# Antibody Fv variants against a Pseudonocardiaceae helix-turn-helix transcriptional regulator

The target, a helix-turn-helix transcriptional regulator from Pseudonocardiaceae: MDPQGVMEDDRVRALLRALVRRVHELGPSGGVPLLDTEELGVRCLLLPMNPEPVDVLSPREREIARMVGLGHTNKMIAAVLEISLYTVSTHLRRIFAKLDVSTRAAMVAVLSDNHGLPKSG

The starting Fv, with heavy (HC) and light (LC) chains each numbered sequentially: VH: QVQLVQSGSELKKPGASVKVSCKASGYNFRDYNINWVRQAPGQGLEWMGWIDPFTGEPTYAQGFTGRFVFSLDTSVSTAYLQISSLKAEDTAVYYCARFYLYGYDEENDEDGEDVWGQGTTVTVSS VL: DIQMTQSPSTLSASVGDRVTITCRASQSVRKWLAWYQQKPGKAPKLLIYKASTLASGVPSRFSGSGSGTEFTLTISSLQPDDFATYYCQQSFYTTLTFGQGTKLEIK

A model of the two together, with the target as the first chain:
């Protein structure tokens, strides 16, 4: 079973939520990690999430950004979503503002998994 | 209830400036664009452009890229139209409007609900 | 910018008449054509958007049709309240355009 399959178990999820809540109740510090221990025969490491760039986008904005990444023009996006170019343009202006970018290419780069060096494996 | 309330009528001389305000209420100001529409006496409607309260970015229609400036004060949910170097031909009613296009927080991006201000008459005469 | 041309410029009609106003766009606006009604001294009121969808509270005697470059507004049985000026507006492109208007007068 892969690690994601373990995470889908309802009891595993409940225990993880309780752990995270309890660690926060004990007083998160300015330091990282929130928890780091090897006492249980494995290393248990709890790190605060940094927001991914995609997390600031609405579901609709993510949909439009995905279509841009696939090479769709604004006219094609407008046709597929059955909305106006005015509305597509408004979404893109807001996406660019949220990501602090000024071009479609920059938007795609910021949202890509390629921001760092490729992982080995 | 959603409203756009504009500032009162203005009487100006040629060469002066005017700043028309458009105060929004009843909705999240940042969610919808504000459009400006001009109507000279006895004439039709002219779309002047719009401003996006989320980005602060204006778009101007052809013919309105000079003396006309859109701006915002989001802290008081207000849009502004400033006209500089006023000419007699600027005499008109100026409307602000929130058009049915683009509804940020809805399943339907284009919700079919327009809201118009009551209009502001600007009269430019010597 | 897209040019929007209405016809006729003025239309005289009687209560009970069926009235049709047309709007032609210089380029396709797909279905993003709105119709507005304006009475003297008042802000315009949205009647129809996306060519054929009635706005909230608009009587069913109003209808719209068309797509692309040619559109019509129809009032099936004219009422006294319907004497006004009517504007089409394209709202597909990033710049919007009103037609020049059609004044509907009592005959």
């Amino acid at each position: 079973m892969d690690p994601q399959g373990v995470m889908e178990d309802d009891r595993v999820r409940a225990l993880l939520r309780a752990l995270v809540r309890r660690v926060h109740e004990l007083g998160p510090s300015g330091g990282v990690p929130l928890l780091d221990t090897e006492e249980l025969g494995v290393r248990c490491l709890l790190l605060p999430m940094n927001p991914e760039p995609v997390d600031v986008l609405s579901p609709r904005e993510r949909e439009i950004a995905r279509m841009v990444g696939l090479g769709h023009t604004n006219k094609m996006i407008a046709a597929v979503l059955e909305i106006s170019l005015y509305t597509v343009s408004t979404h893109l202006r807001r996406i660019f503002a949220k990501l602090d970018v000024s071009t479609r290419a920059a938007m795609v780069a910021v949202l890509s998994d390629n921001h760092g060096l490729p992982k080995s494996g | 209830q959603v409203q756009l309330v504009q500032s009162g009528s203005e009487l100006k001389k040629p060469g002066a400036s005017v700043k028309v305000s458009c105060k929004a209420s009843g909705y999240n100001f940042r969610d919808y664009n504000i459009n400006w529409v001009r109507q000279a006496p006895g004439q039709g409607l002219e779309w002047m452009g719009w401003i996006d309260p989320f980005t602060g970015e204006p778009t101007y229609a052809q013919g309105f890229t000079g003396r006309f400036v859109f701006s915002l004060d989001t802290s008081v949910s207000t849009a502004y139209l400033q006209i500089s170097s006023l000419k007699a031909e600027d005499t008109a009613v100026y409307y602000c409007a929130r058009f049915y296009l683009y509804g940020y927080d809805e399943e339907n991006d284009e919700d079919g609900e327009d809201v118009w201000g009551q209009g502001t008459t600007v009269t430019v005469s010597s | 910018d897209i040019q929007m041309t209405q016809s006729p410029s003025t239309l005289s009609a009687s209560v009970g008449d069926r009235v049709t106003i047309t709007c032609r766009a210089s380029q396709s606006v797909r279905k993003w054509l709105a119709w507005y009604q304006q009475k003297p001294g008042k802000a315009p009121k949205l009647l129809i958007y996306k060519a054929s969808t009635l706005a909230s509270g608009v009587p069913s005697r109003f209808s719209g049709s068309g797509s692309g470059t040619e559109f019509t507004l129809t009032i099936s049985s004219l009422q006294p309240d319907d004497f006004a000026t009517y504007y089409c507006q394209q709202s597909f492109y990033t710049t919007l355009t009103f037609g020049q208007g059609t004044k509907l007068e009592i005959k």

All structures are predicted, and the effect of each substitution is judged from the computed interface rather than measured.

## LC F92L

LC F92, in CDR-L3, rests against target S84 and L85 and makes main-chain hydrogen bonds with L85 and Y86. Leucine here is expected to reduce affinity, so the starting design remains the template. The variant cannot be placed reliably on the target, leaving the cause uncertain, though the ring may help support that backbone pairing.

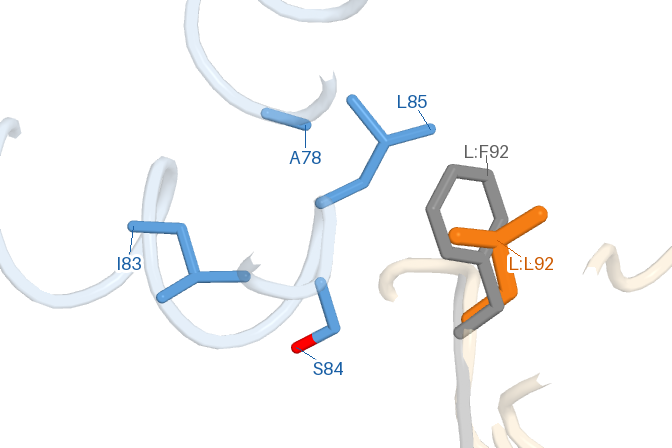
LC F92L overlaid on the template's pose, with the old side chain gray, the new one orange and target A78, I83, S84 and L85 blue. In every panel, a dashed line is a polar contact in that particular model; some don't hold up in repeat predictions, and the text doesn't count them.

## HC Y102D and Y104Q

In CDR-H3, HC Y102 lies against target T87, T90, H91 and R94, while HC Y104 only grazes S58, E61 and K98. With both replaced, the modelled interface improves, and this variant becomes the template. HC D102 packs against and hydrogen-bonds to target Y86, and HC Q104 does the same with target H91. Smaller polar groups may suit this basic helix better than two rings, but this comparison cannot separate their contributions.

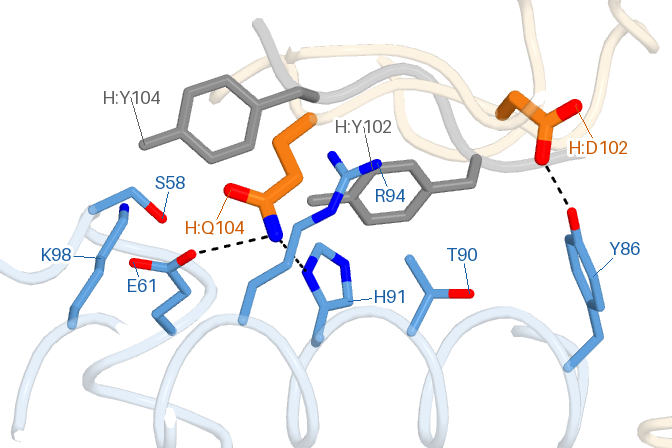
HC Y102D and Y104Q with target S58, E61, Y86, T90, H91, R94 and K98.

## HC P58T

HC P58, in CDR-H2, makes only glancing contact with target R93. Threonine outperforms it in silico and is carried forward. HC T58 has no persistent target contact, but HC D52 now packs against target R93. The benefit is probably indirect, with removal of the proline letting the loop settle differently.

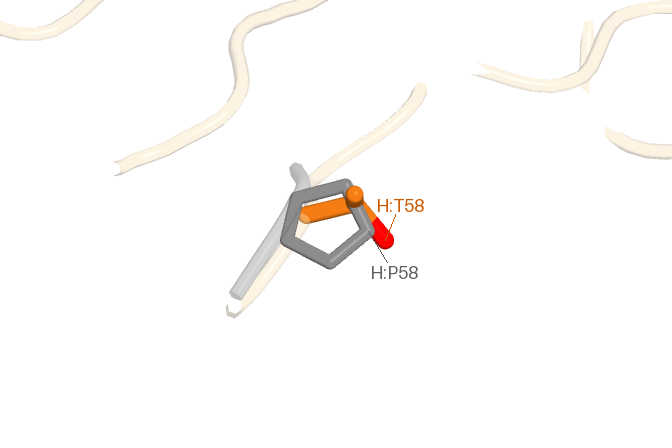
HC P58T, with no target residue near enough to show.

## HC N33G

HC N33, in CDR-H1, hydrogen-bonds to target Y86 and R94. Glycine brings a large predicted loss. It scarcely reaches R94, and despite new contacts nearby, HC D52 lets go of target R93 and HC F54 of target A97. The amide likely both anchors the helix and keeps CDR-H2 aligned with it.

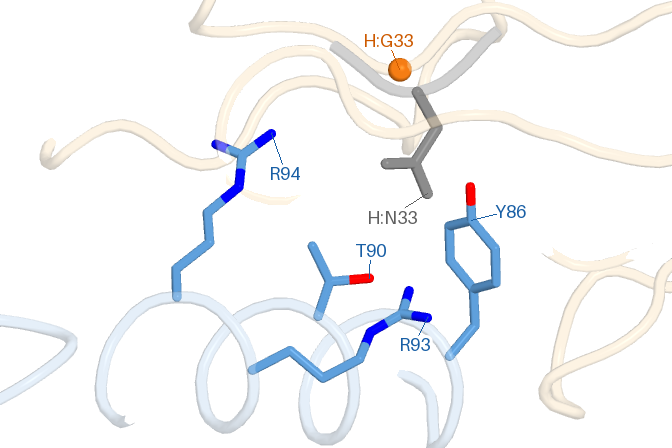
HC N33G with target Y86, T90, R93 and R94.

## HC F54Y

HC F54, in CDR-H2, sits against target R94, A97 and K98. Tyrosine leaves predicted affinity essentially unchanged, and the template keeps phenylalanine. The new ring covers the same three residues, so the hydroxyl seems to add little.

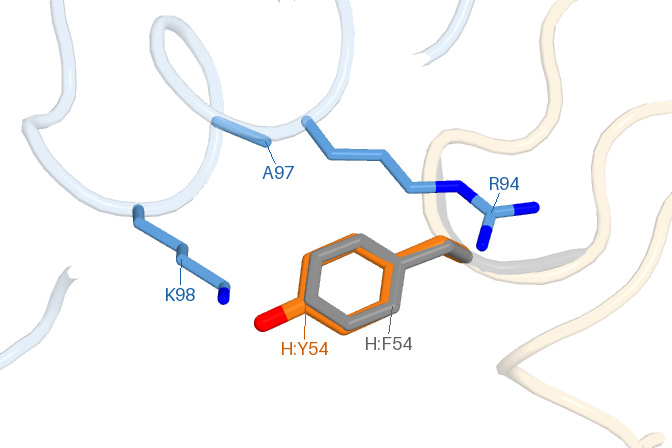
HC F54Y with target R94, A97 and K98.

## HC Y32A and LC Y93I

HC Y32, in CDR-H1, brushes target R94, and LC Y93, in CDR-L3, leans on target L85. The pair of substitutions is neutral in silico and is not kept. HC A32 still brushes R94, while LC I93 only skims L85 and Y86. Target R94 trades its hydrogen bond with HC N33 for one with the HC R30 backbone. Neither ring looks indispensable here, although opposing effects could cancel.

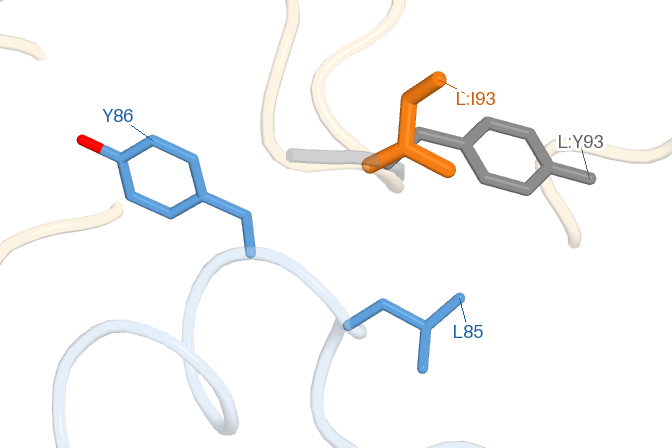
LC Y93I with target L85 and Y86.

## HC D102Y

This variant restores tyrosine where HC D102 packs against and hydrogen-bonds to target Y86. The modelled interface deteriorates sharply. The ring returns to target T87, T90, H91 and R94, and HC N33 loses its bond to R94. Because HC Q104 stays, this isolates the aspartate as important in the template. A well-placed polar contact with Y86 appears to be worth more than broad aromatic packing.

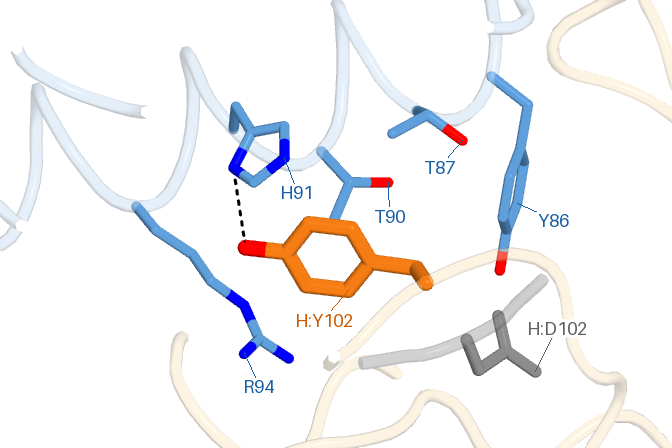
HC D102Y with target Y86, T87, T90, H91 and R94.

## HC E106Q

HC E106, in CDR-H3, lies against target P59. Removing its charge gives neither a predicted gain nor a loss, and glutamate stays. Glutamine makes the same contact, suggesting that shape matters more than charge here.

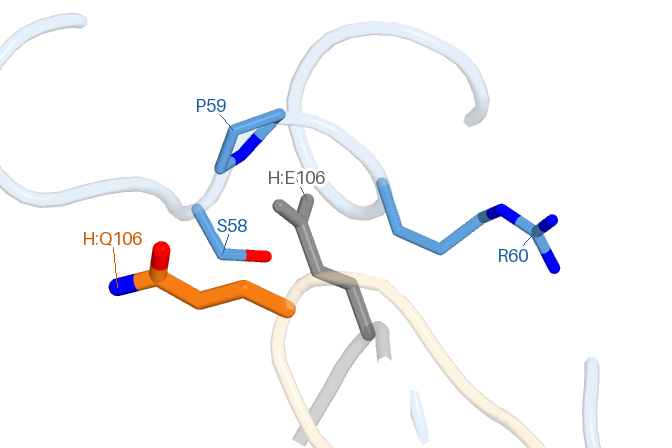
HC E106Q with target S58, P59 and R60.

## HC R30S

HC R30, in CDR-H1, has marginal contact with target R94. Serine performs about equally in silico and is not adopted. The marginal contact persists, so the long side chain seems dispensable. HC N33 loses its bond to R94 without evident cost.

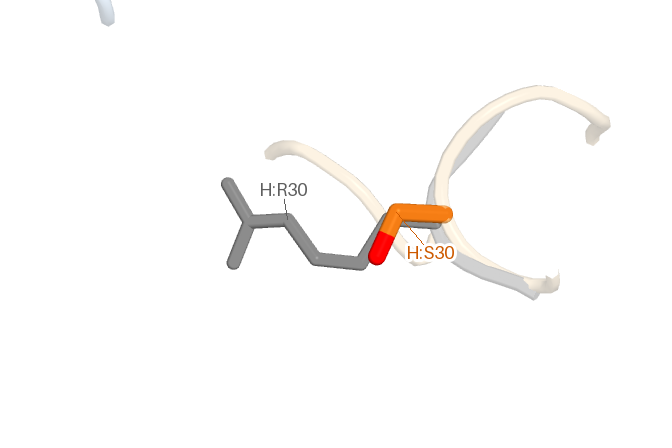
HC R30S, with no target residue close enough to draw.

## HC D52Y

HC D52, in CDR-H2, forms salt bridges with target R93 and R94 and also packs against R93. Tyrosine is expected to reduce affinity greatly. It offers just a hydrogen bond to R94, while HC T55 loses its packing on both arginines and HC N33 its bond to R94. A bulky neutral ring probably cannot replace a compact carboxylate beside two positive charges.

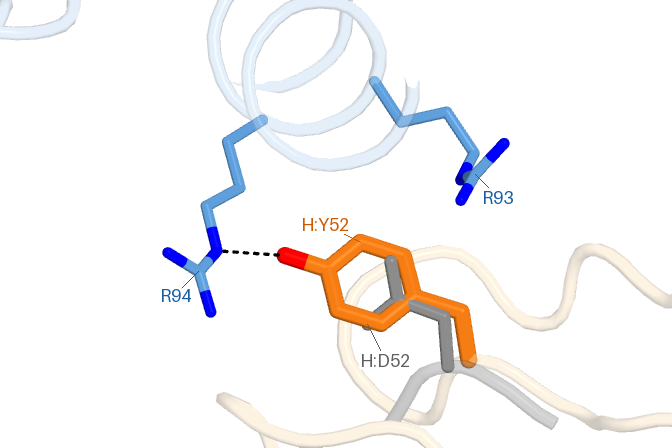
HC D52Y with target R93 and R94.

## LC L96Y

LC L96, in CDR-L3, is among the side chains surrounding target Y86. The tyrosine variant underperforms in silico. It still packs against Y86, so the contacts offer no clear explanation, although a larger, more polar group may fit less comfortably.

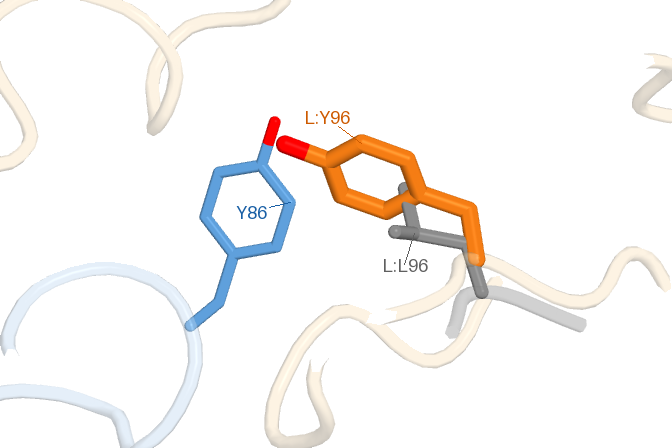
LC L96Y with target Y86.

## HC E110Y

HC E110, in CDR-H3, hydrogen-bonds to target T87 and to both the backbone and side chain of S84, while packing against I83 and T87. Tyrosine produces a large predicted loss. It finds no stable partner, and contacts from HC D52 to target R93 and from HC L101 to target Y86 also disappear. The carboxylate likely caps the start of the target helix, accepting hydrogen bonds in a way a phenol cannot.

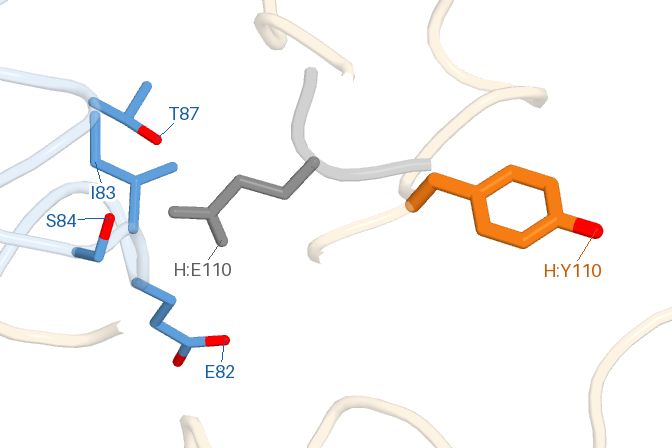
HC E110Y with target E82, I83, S84 and T87.

## LC T94H

LC T94, in CDR-L3, lightly touches target L85, Y86 and S89. With histidine, the modelled interface deteriorates. Only a faint contact with Y86 remains. Such light contacts explain little, but the site may prefer a small residue.

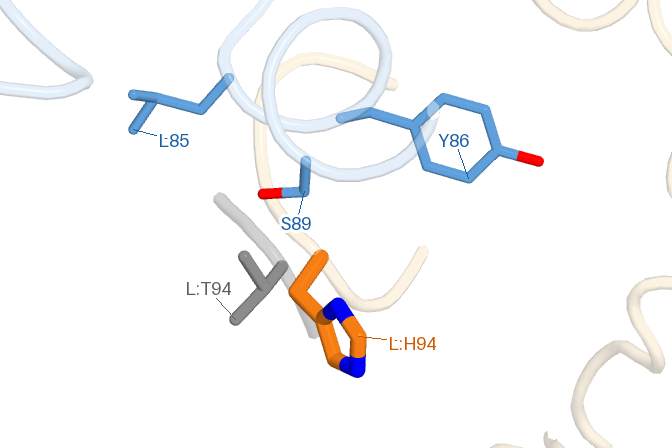
LC T94H with target L85, Y86 and S89.

## HC W50M

HC W50, at the start of CDR-H2, packs against target Y86 and R93. Methionine is expected to enhance affinity and joins the template. It keeps only the Y86 contact, while HC N33 gains a hydrogen bond to target T90. The slimmer, flexible side chain may preserve hydrophobic packing while giving that asparagine room to engage the helix.

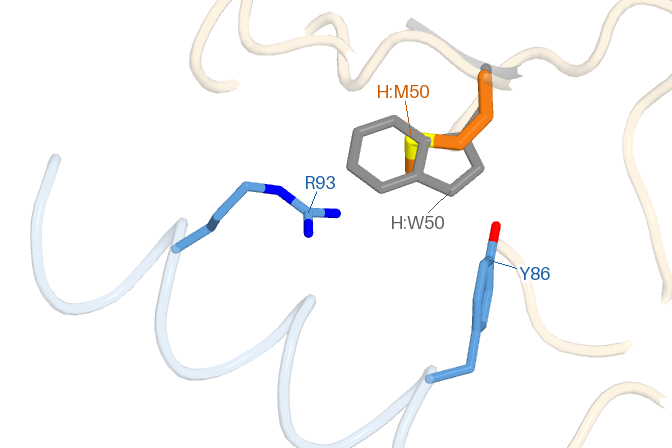
HC W50M with target Y86 and R93.

## HC L101E and D109K

In CDR-H3, HC L101 rests on target Y86. HC D109 forms a salt bridge with target R60, hydrogen-bonds to H91 and packs against I83 and T87. The double variant underperforms by a wide margin in silico. HC E101 still touches Y86, but HC K109 has no lasting contact, and HC D102 leaves Y86 for I83. Repulsion between the lysine and R60 is a plausible cause, though a new acid next to HC D102 could also contribute.

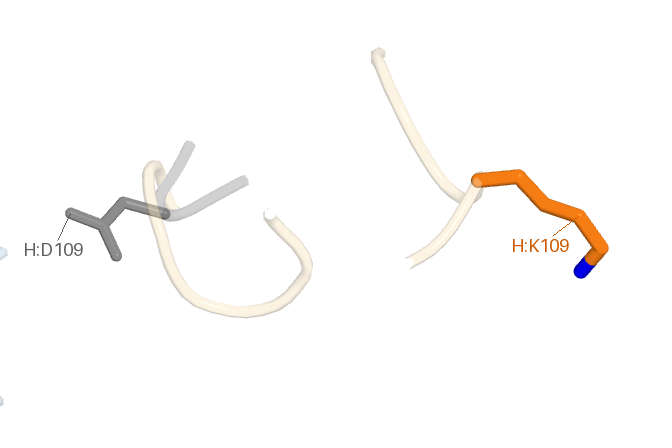
HC D109K, with the template overlaid on the variant's pose and no target residue near enough to show.

## LC Y93L

LC Y93, which packs against target L85, now changes alone. The result is a predicted loss. Leucine only skims L85 and Y86, and LC T94 takes up packing on L85. Isoleucine made similarly light contacts without a penalty when paired with HC Y32A, so the contacts do not explain the difference. Side-chain shape or the accompanying substitution might.

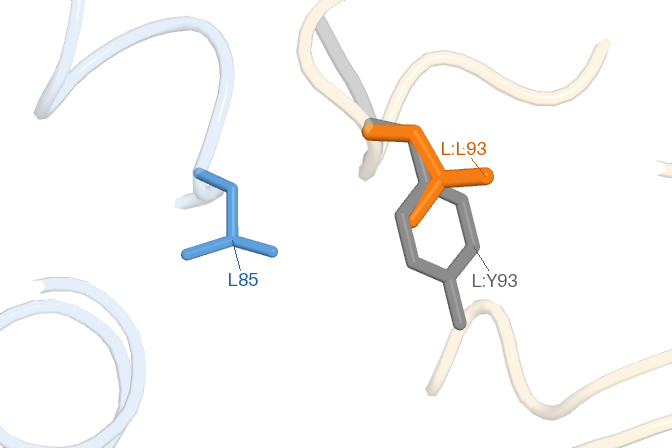
LC Y93L with target L85.

## HC L101V

Here HC L101, which contacts target Y86, is shortened to valine. Predicted affinity holds steady, and leucine is retained. Valine still reaches Y86, and HC D109 adds packing against target H91, so a smaller aliphatic group seems sufficient.

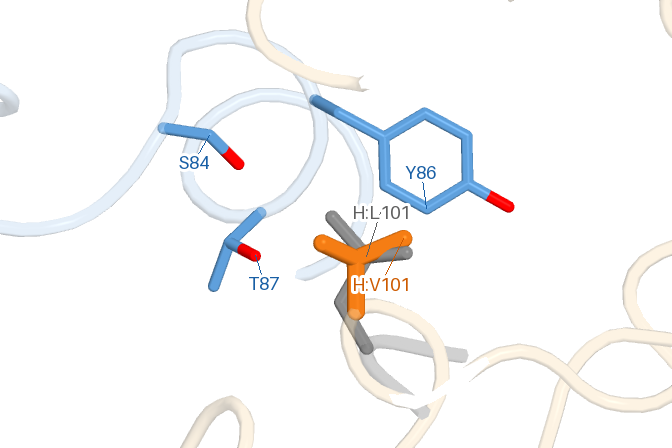
HC L101V with target S84, Y86 and T87.

## The design with HC W50M, P58T, Y102D and Y104Q

The best design carries these four substitutions with an unchanged LC, and it far outperforms the starting Fv in silico.

Its sequence: VH: QVQLVQSGSELKKPGASVKVSCKASGYNFRDYNINWVRQAPGQGLEWMGMIDPFTGETTYAQGFTGRFVFSLDTSVSTAYLQISSLKAEDTAVYYCARFYLDGQDEENDEDGEDVWGQGTTVTVSS VL: DIQMTQSPSTLSASVGDRVTITCRASQSVRKWLAWYQQKPGKAPKLLIYKASTLASGVPSRFSGSGSGTEFTLTISSLQPDDFATYYCQQSFYTTLTFGQGTKLEIK

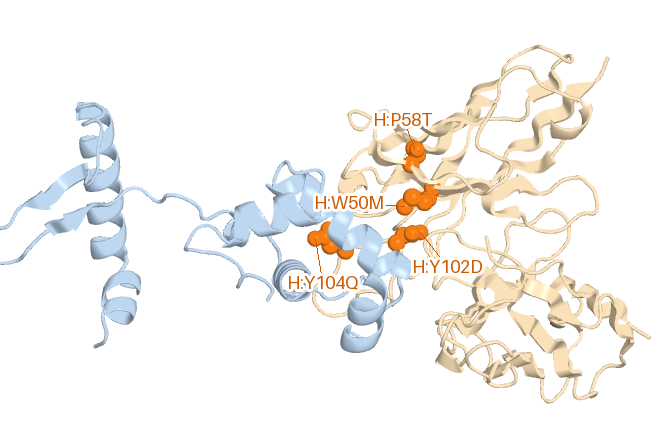
The whole final complex, with the target pale blue, the binder pale orange and the side chains that differ from the start as orange spheres.

## What this target wants from a binder

The confidently modelled interface centres on the target helix spanning L85 to K98 and the loop before it. The predictions favor precisely placed acids: HC D52 against target R93 and R94, HC D102 at Y86, and HC E110 at S84 and T87. HC D109, facing target R60, probably belongs with them, although it was never changed alone. HC N33 supplies an important amide along the helix, and HC Q104 adds polar contacts whose separate value is untested.

Around target Y86, the predictions favor moderately sized hydrophobic residues: methionine at HC 50, leucine or valine at HC 101 and leucine at LC 96. Rings fare better than leucine at LC 92 and 93, beside target L85, and either phenylalanine or tyrosine serves at HC 54. Threonine is preferred to proline at HC 58, while HC 30 and 106 tolerate the changes tried.

The changes to avoid, by these predictions, are tyrosine in place of the acids at HC 52, 102 or 110, removal of the HC 33 amide, extra bulk at LC 94 or 96, and probably a positive charge at HC 109.